The binder covers a surface on the DUF493 domain-containing protein from Flavobacteriales that runs from the N-terminal strand and two helices, across a sheet, to a serine-rich loop and the C-terminal tail. It is a 120-residue nanobody, numbered sequentially along its chain rather than by an antibody scheme. All structures and binding outcomes here are computed predictions, not experimental measurements.

Target sequence: MEEFEGLKVQLEQTDFPQVYFFKFIVPNKNDNVARVSALYSSDTQVQMKPSSSGKFISMSAKQVMLSADEIISIYKKASAIEGIISL

Starting nanobody: DVQLVESGGGLVQAGGSLGLSCAASGTFSSDYIMGWYRQAPGKQREMVATSGRTGIKRYADSAKGRFTISRDNAKNTVYLQMNSLKPEDTAVYYCNYGDEDNIDEGAGYWGQGTQVTVSS

Predicted starting complex, target first:
Amino acid sequence: MEEFEGLKVQLEQTDFPQVYFFKFIVPNKNDNVARVSALYSSDTQVQMKPSSSGKFISMSAKQVMLSADEIISIYKKASAIEGIISL
Amino acid sequence: DVQLVESGGGLVQAGGSLGLSCAASGTFSSDYIMGWYRQAPGKQREMVATSGRTGIKRYADSAKGRFTISRDNAKNTVYLQMNSLKPEDTAVYYCNYGDEDNIDEGAGYWGQGTQVTVSS
């Protein structure tokens, strides 16, 4: 899937391990917060910011990543969440 | 606020190509997404392609293999190269900007739209 090839090329030009910043926006629906939080290791802190209407939640996390493929794997899992925006 | 100006629409024969451009101006978030949506007569607006600042691209199934989104971050401009056009691609094409601070306001900011008409 070419969806992630641009990012993969960029990441392979950087050193690992690295701290990577993830930011997602999800519709404020039942289990979306839990689904995004589950993308990360158990000791990763997730910051949340509801939109002004409350219809969406911005979720940010920093996590040490060991490879470009690991980062891409998180984005692929996130893409299964209906309505998610990967920033 | 963000203002979006689309250009490049027009009339083209089936099988032809057209390039769309959308220039954004104003105050931007550090992280934002831009993309192209379209609305044909009598249909709901649908996503065609999006590009995040990280280089992640998404395409509707109907666009895959025919359309290419690209982005010039220095100019805050997003492009949609449309090849192998079909009459079914006839629609008004809208540029969109979204970030966490603006997502509630009709899913971000929208341009005025540019008409693409594909004749058989």

Each trial makes replacements in the parent, the best design so far, and is compared with it.

Trial 1 replaces R with A at position 58 in CDR2 and D with E at position 101 in CDR3. The original residues form salt bridges with target E3 and K49, respectively. Engineered into the parent, the pair preserves predicted binding, and the parent stays. A58 lies against target E2, E101 only grazes K49, and binder Y59 gains a backbone hydrogen bond with target M1. The new contacts may offset the lost bridges.

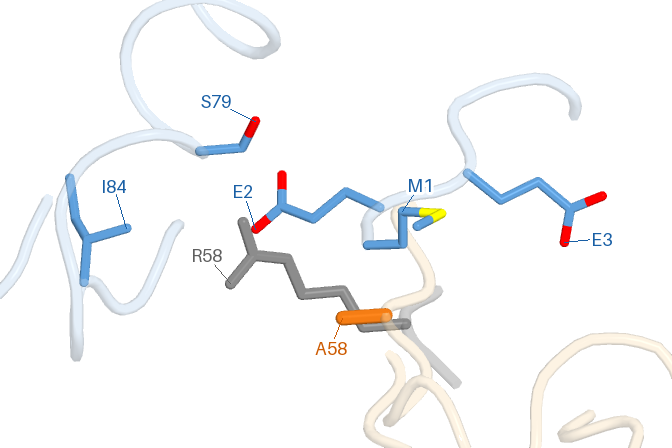
R to A at position 58 with target M1, E2 and E3, showing the old side chain in gray, the new in orange and the target's residues in blue. Here and below, any dashes link polar atoms that lie close in one sampled model; a bond that most other predictions lack is treated as absent in the text.

Trial 2 changes I to D at position 56 in CDR2, where isoleucine packs against target F4, L7 and Y75. The replacement is expected to lower affinity and is dropped. The variant cannot be placed reliably on the target, probably because a charged carboxylate is costly to bury in this hydrophobic cluster.

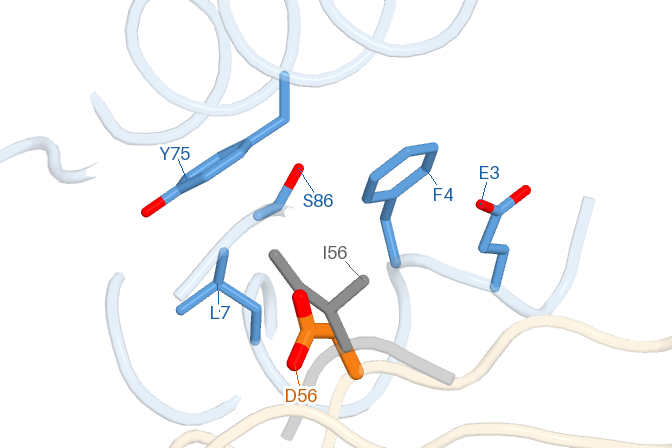
I to D at position 56, laid onto the parent's pose, with target F4, L7 and Y75.

Trial 3 changes Y to Q at position 32 in CDR1, where tyrosine just brushes target L87. The replacement appears detrimental to modelled binding and is discarded. No dependable binding arrangement emerges, which so faint an original contact does not explain.

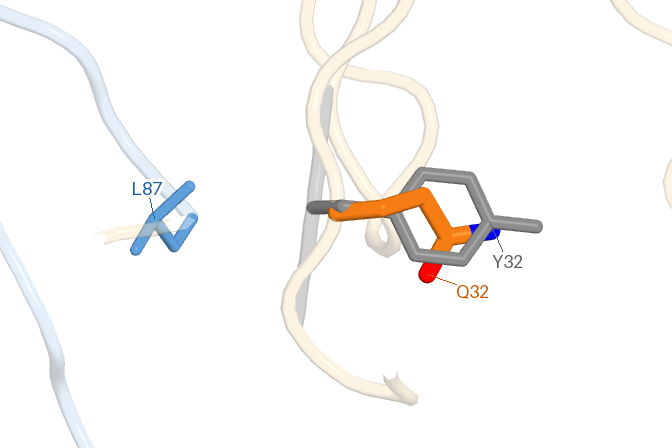
Y to Q at position 32 with target L87.

Trial 4 combines T to I at position 54 in CDR2 with A to L at position 107 in CDR3. T54 lightly contacts target L7, Q10, Y20, Y75 and L87, while A107 has no lasting contact. Together the replacements tighten predicted binding, and both are carried forward. I54 packs against target Y75 and L87, whereas L107 makes no consistent contact. Binder R58 now bridges to target E2, and binder Y59 hydrogen-bonds to the target's M1 backbone. Better hydrophobic packing at position 54 is a plausible cause, though neither replacement is tested alone.

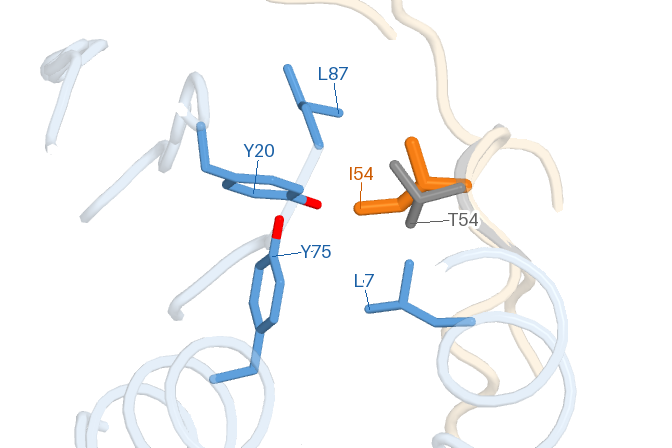
T to I at position 54 with target L7, Y20, Y75 and L87.

Trial 5 changes Y to R at position 32, again removing the tyrosine that skims target L87. The replacement is expected to lower affinity and is not kept. Its placement on the target is uncertain. With both glutamine and arginine faring poorly, the aromatic ring may be supporting the shape of CDR1.

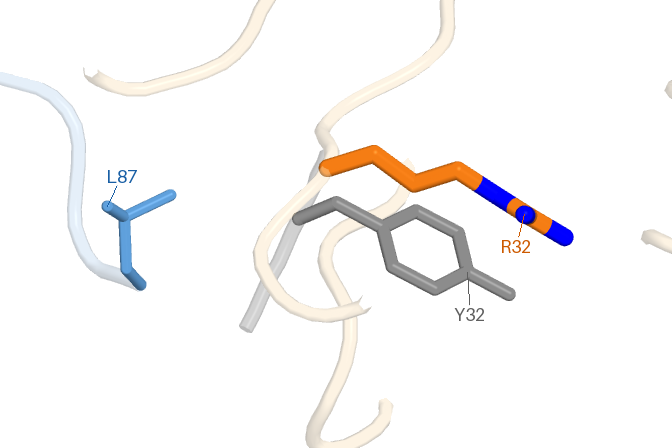
Y to R at position 32 with target L87.

Trial 6 changes R to H at position 58 and Y to T at position 59 in CDR2. R58 forms a salt bridge with target E2, while Y59 rests on target E3 and shares a backbone hydrogen bond with M1. The pair appears detrimental to predicted binding, so the parent stands. No reliable complex results. Alanine was tolerated at position 58 in trial 1, so losing arginine may not be the whole explanation.

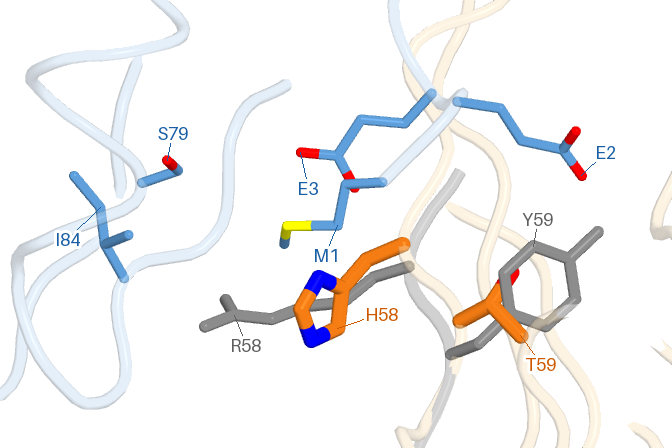
R to H at position 58 and Y to T at position 59 with target M1, E2 and E3.

Trial 7 pairs G to Q at position 55 in CDR2 with D to P at position 101. G55 lies at the margin of target E3 and L7, and D101 bridges to target K49. These replacements loosen modelled binding and are set aside. The binder's position becomes uncertain. Either losing a flexible glycine or introducing a rigid, uncharged proline could distort a binding loop.

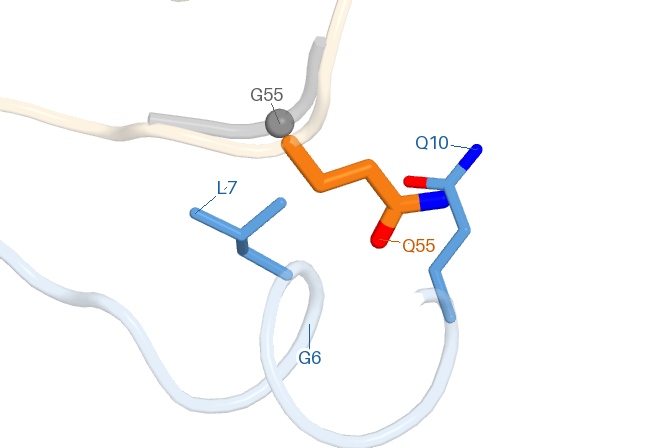
G to Q at position 55 with target G6, L7 and Q10.

Trial 8 changes G to L at position 98 in CDR3, where glycine has no persistent target contact. The replacement is expected to raise affinity substantially and joins the parent. L98 packs against target I85, and binder D31 gains packing against target K23. Leucine probably fills empty space beside the hydrophobic tail and may also steady CDR3.

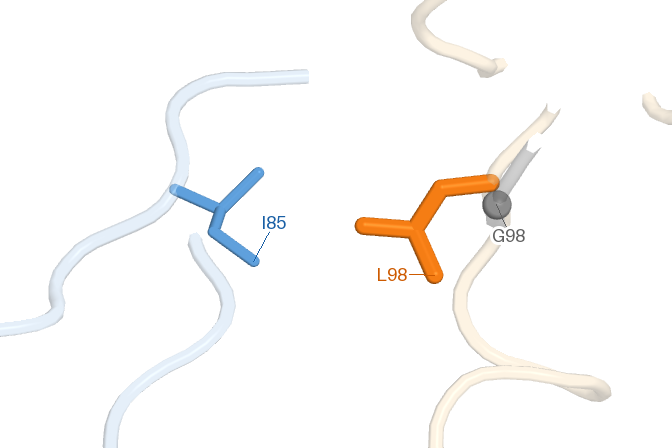
G to L at position 98 with target I85.

Trial 9 changes D to Q at position 104 in CDR3. The aspartate hydrogen-bonds to target S51 and S53 and to the backbone of S52 and S53. The replacement appears strongly detrimental to predicted binding and is rejected. Q104 merely rests against S51, and binder D31 loses its contacts with target K23 and L87. A short carboxylate seems to fit the serine loop's hydrogen-bond donors in a way that a longer, neutral amide cannot.

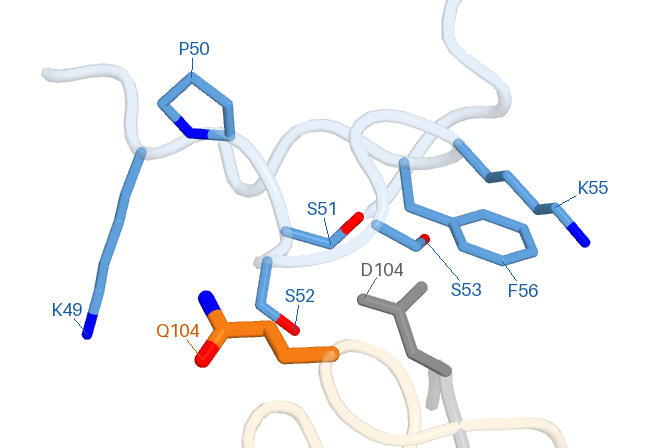
D to Q at position 104 with target S51, S52 and S53.

Trial 10 changes I to R at position 103 in CDR3, where isoleucine sits on target I25 and F56. In the parent, this replacement greatly loosens modelled binding, and it is dropped. R103 still reaches both residues, but binder D31 stops packing against target K23 and L87. A long, charged side chain on this nonpolar patch may push the binder out of position.

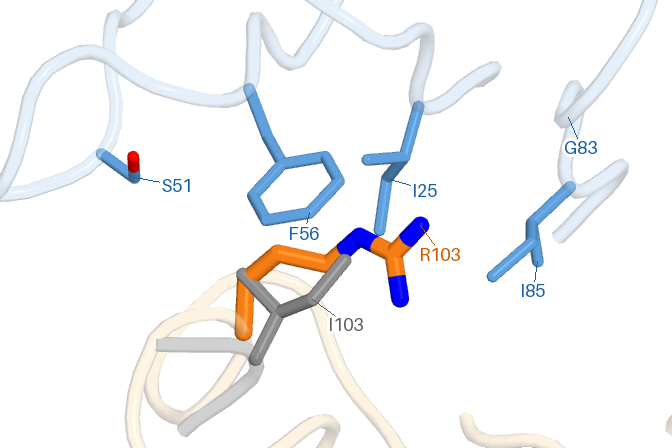
I to R at position 103 with target I25 and F56.

Trial 11 combines K to T at position 57 in CDR2 with I to P at position 103. K57 shares a backbone hydrogen bond with target E3, and I103 contacts target I25 and F56. The pair is expected to lower affinity sharply and is discarded. Both positions keep their contacts, and others appear, including a backbone hydrogen bond from binder G55 to target L7. However, binder D31 loses target K23, and binder I33 loses target I85. Proline may reshape CDR3 and shift the binder, but its effect is not isolated.

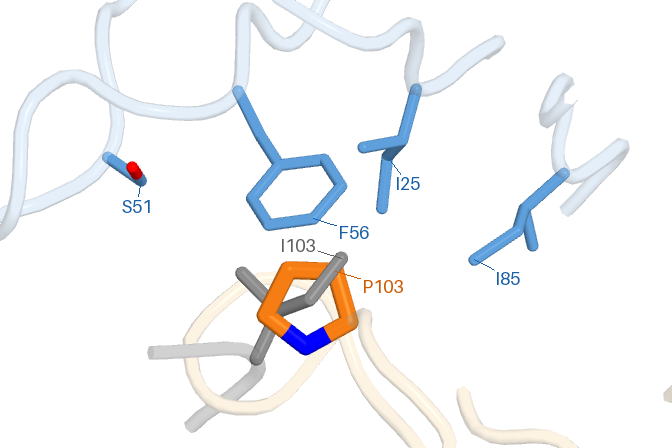
I to P at position 103 with target I25 and F56.

Trial 12 changes K to R at position 57 and D to W at position 99 in CDR3. K57 makes the backbone bond to target E3, while D99 grazes target I25. The combination appears highly detrimental to predicted binding, leaving the parent unchanged. R57 retains the bond, W99 finds no stable partner, and binder E100 no longer packs against target K23. The bulky tryptophan may disturb CDR3, although these contacts hardly account for so large a drop.

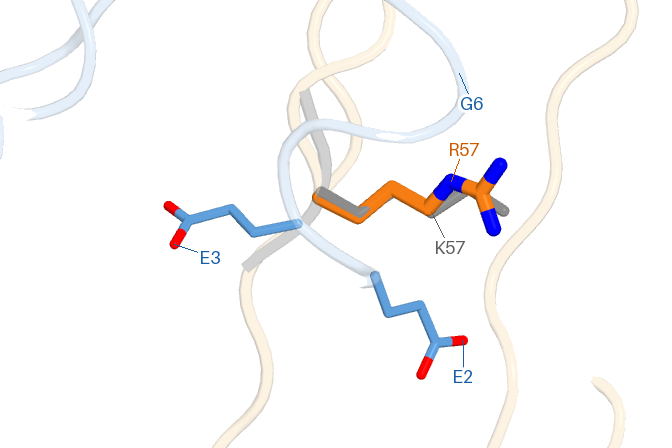
K to R at position 57 with target E2, E3 and G6.

Trial 13 pairs G to Y at position 55 with I to V at position 56. G55 lightly touches target E3, G6 and L7, and I56 packs against target F4, L7 and Y75. The replacements loosen predicted binding and are not retained. Y55 reaches target Q10, but V56 keeps only F4, and binder E100 loses its packing against target K23. Valine may be too short for the cluster, or position 55 may lack room for a side chain.

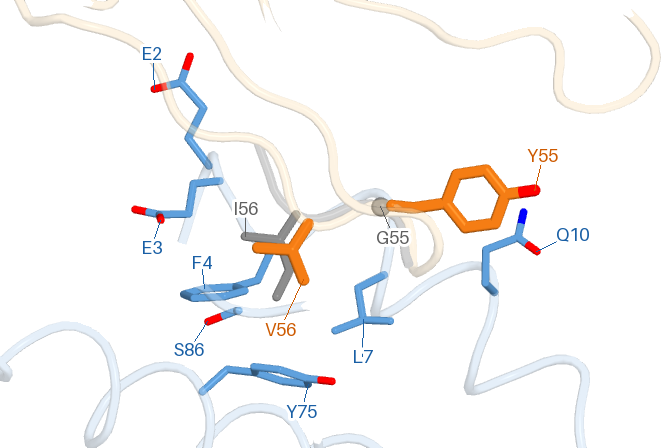
G to Y at position 55 and I to V at position 56 with target F4, L7, Q10 and Y75.

Trial 14 combines D to W at position 31 in CDR1 with I to T at position 103. D31 forms a salt bridge with target K23 and packs against K23 and L87, while I103 lies on target I25 and F56. The pair is expected to raise affinity, and both replacements enter the parent. W31 gives up the bridge but packs against F21, K23 and L87, and T103 keeps both contacts. Binder L107 now reaches target F56, while binder E100 loses target I25. The broad indole ring may outweigh the lost charge pair, though threonine could also contribute.

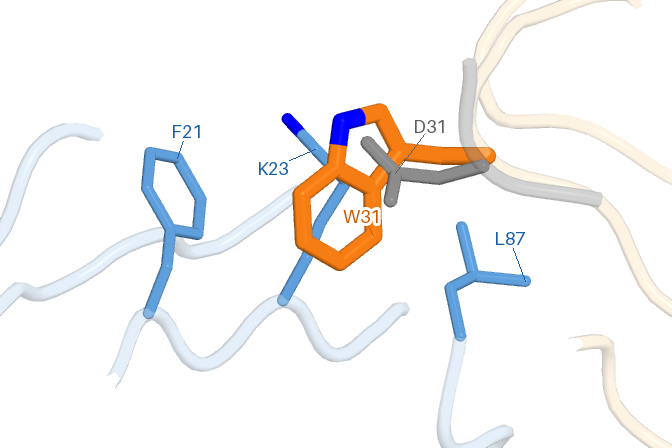
D to W at position 31 with target F21, K23 and L87.

Trial 15 changes W to I at position 31, where tryptophan covers target F21, K23 and L87. The replacement appears severely detrimental to modelled binding and is rejected. The variant has no well-defined placement. Isoleucine offers neither tryptophan's flat surface nor aspartate's charge, suggesting that hydrophobicity alone is insufficient here.

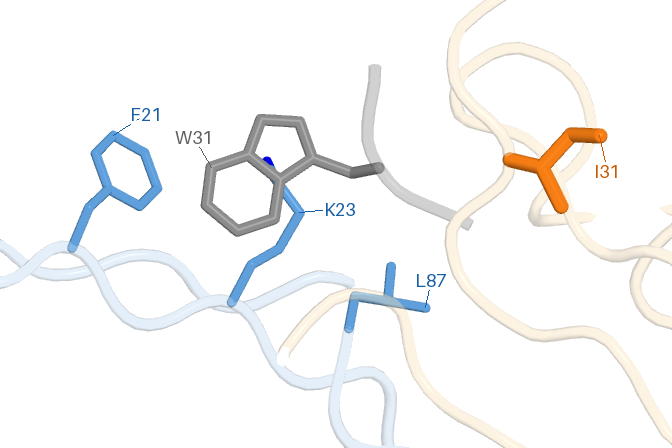
W to I at position 31, laid onto the parent's pose, with target F21, K23 and L87.

Trial 16 changes K to I at position 57, whose backbone bonds to target E3. The replacement preserves predicted binding, and the parent is kept. The bond persists, as it did with threonine and arginine, presumably because it needs only main-chain atoms. This tolerance hints that the accompanying replacements caused the declines in trials 11 and 12.

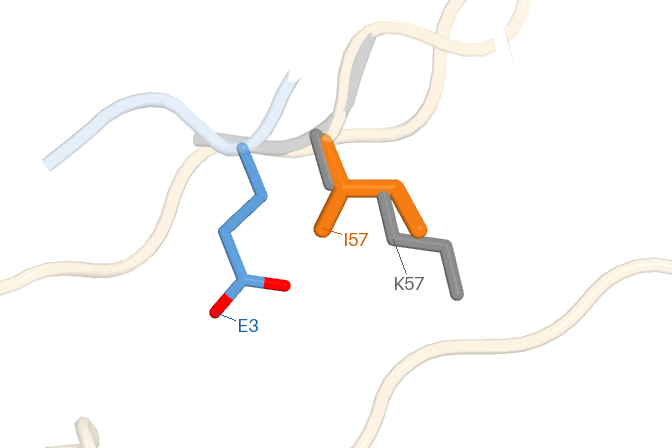
K to I at position 57 with target E3.

The best design overall comes from trial 14 and carries W31, I54, L98, T103 and L107. It has a confidently modelled interface and is predicted to bind far better than the starting nanobody.

Final sequence: DVQLVESGGGLVQAGGSLGLSCAASGTFSSWYIMGWYRQAPGKQREMVATSGRIGIKRYADSAKGRFTISRDNAKNTVYLQMNSLKPEDTAVYYCNYLDEDNTDEGLGYWGQGTQVTVSS

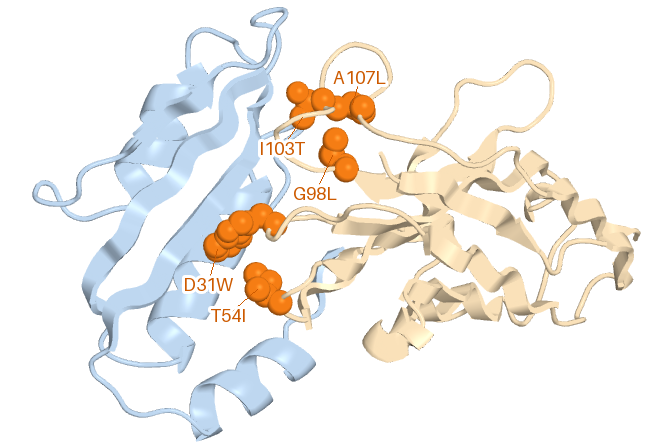
The final complex, with the target in pale blue, the binder in pale orange and side chains that differ from the start as orange spheres.

For this target, the predictions favor hydrophobic packing combined with precisely placed polar contacts. The target's F4, L7 and Y75 suit isoleucine at binder position 56, with another at position 54 against Y75. Target I85 suits leucine at binder position 98, while target F21, K23 and L87 suit a broad aromatic residue at position 31. Target I25 and F56 accept a compact, uncharged isoleucine or threonine at position 103.

The main polar anchor is binder D104 in the target's serine loop. Binder E100 and D101 pair with target K23 and K49, and binder positions 57 and 59 bond through their backbones to the N-terminal strand, where the side chain at 57 seems to matter little.

The predictions disfavor a charged residue at binder position 56 or 103, glutamine at 104, isoleucine at 31, and exchanging Y32 for a flexible polar residue. On weaker evidence from paired replacements, they also argue against proline in CDR3, tryptophan at position 99 and enlarging G55.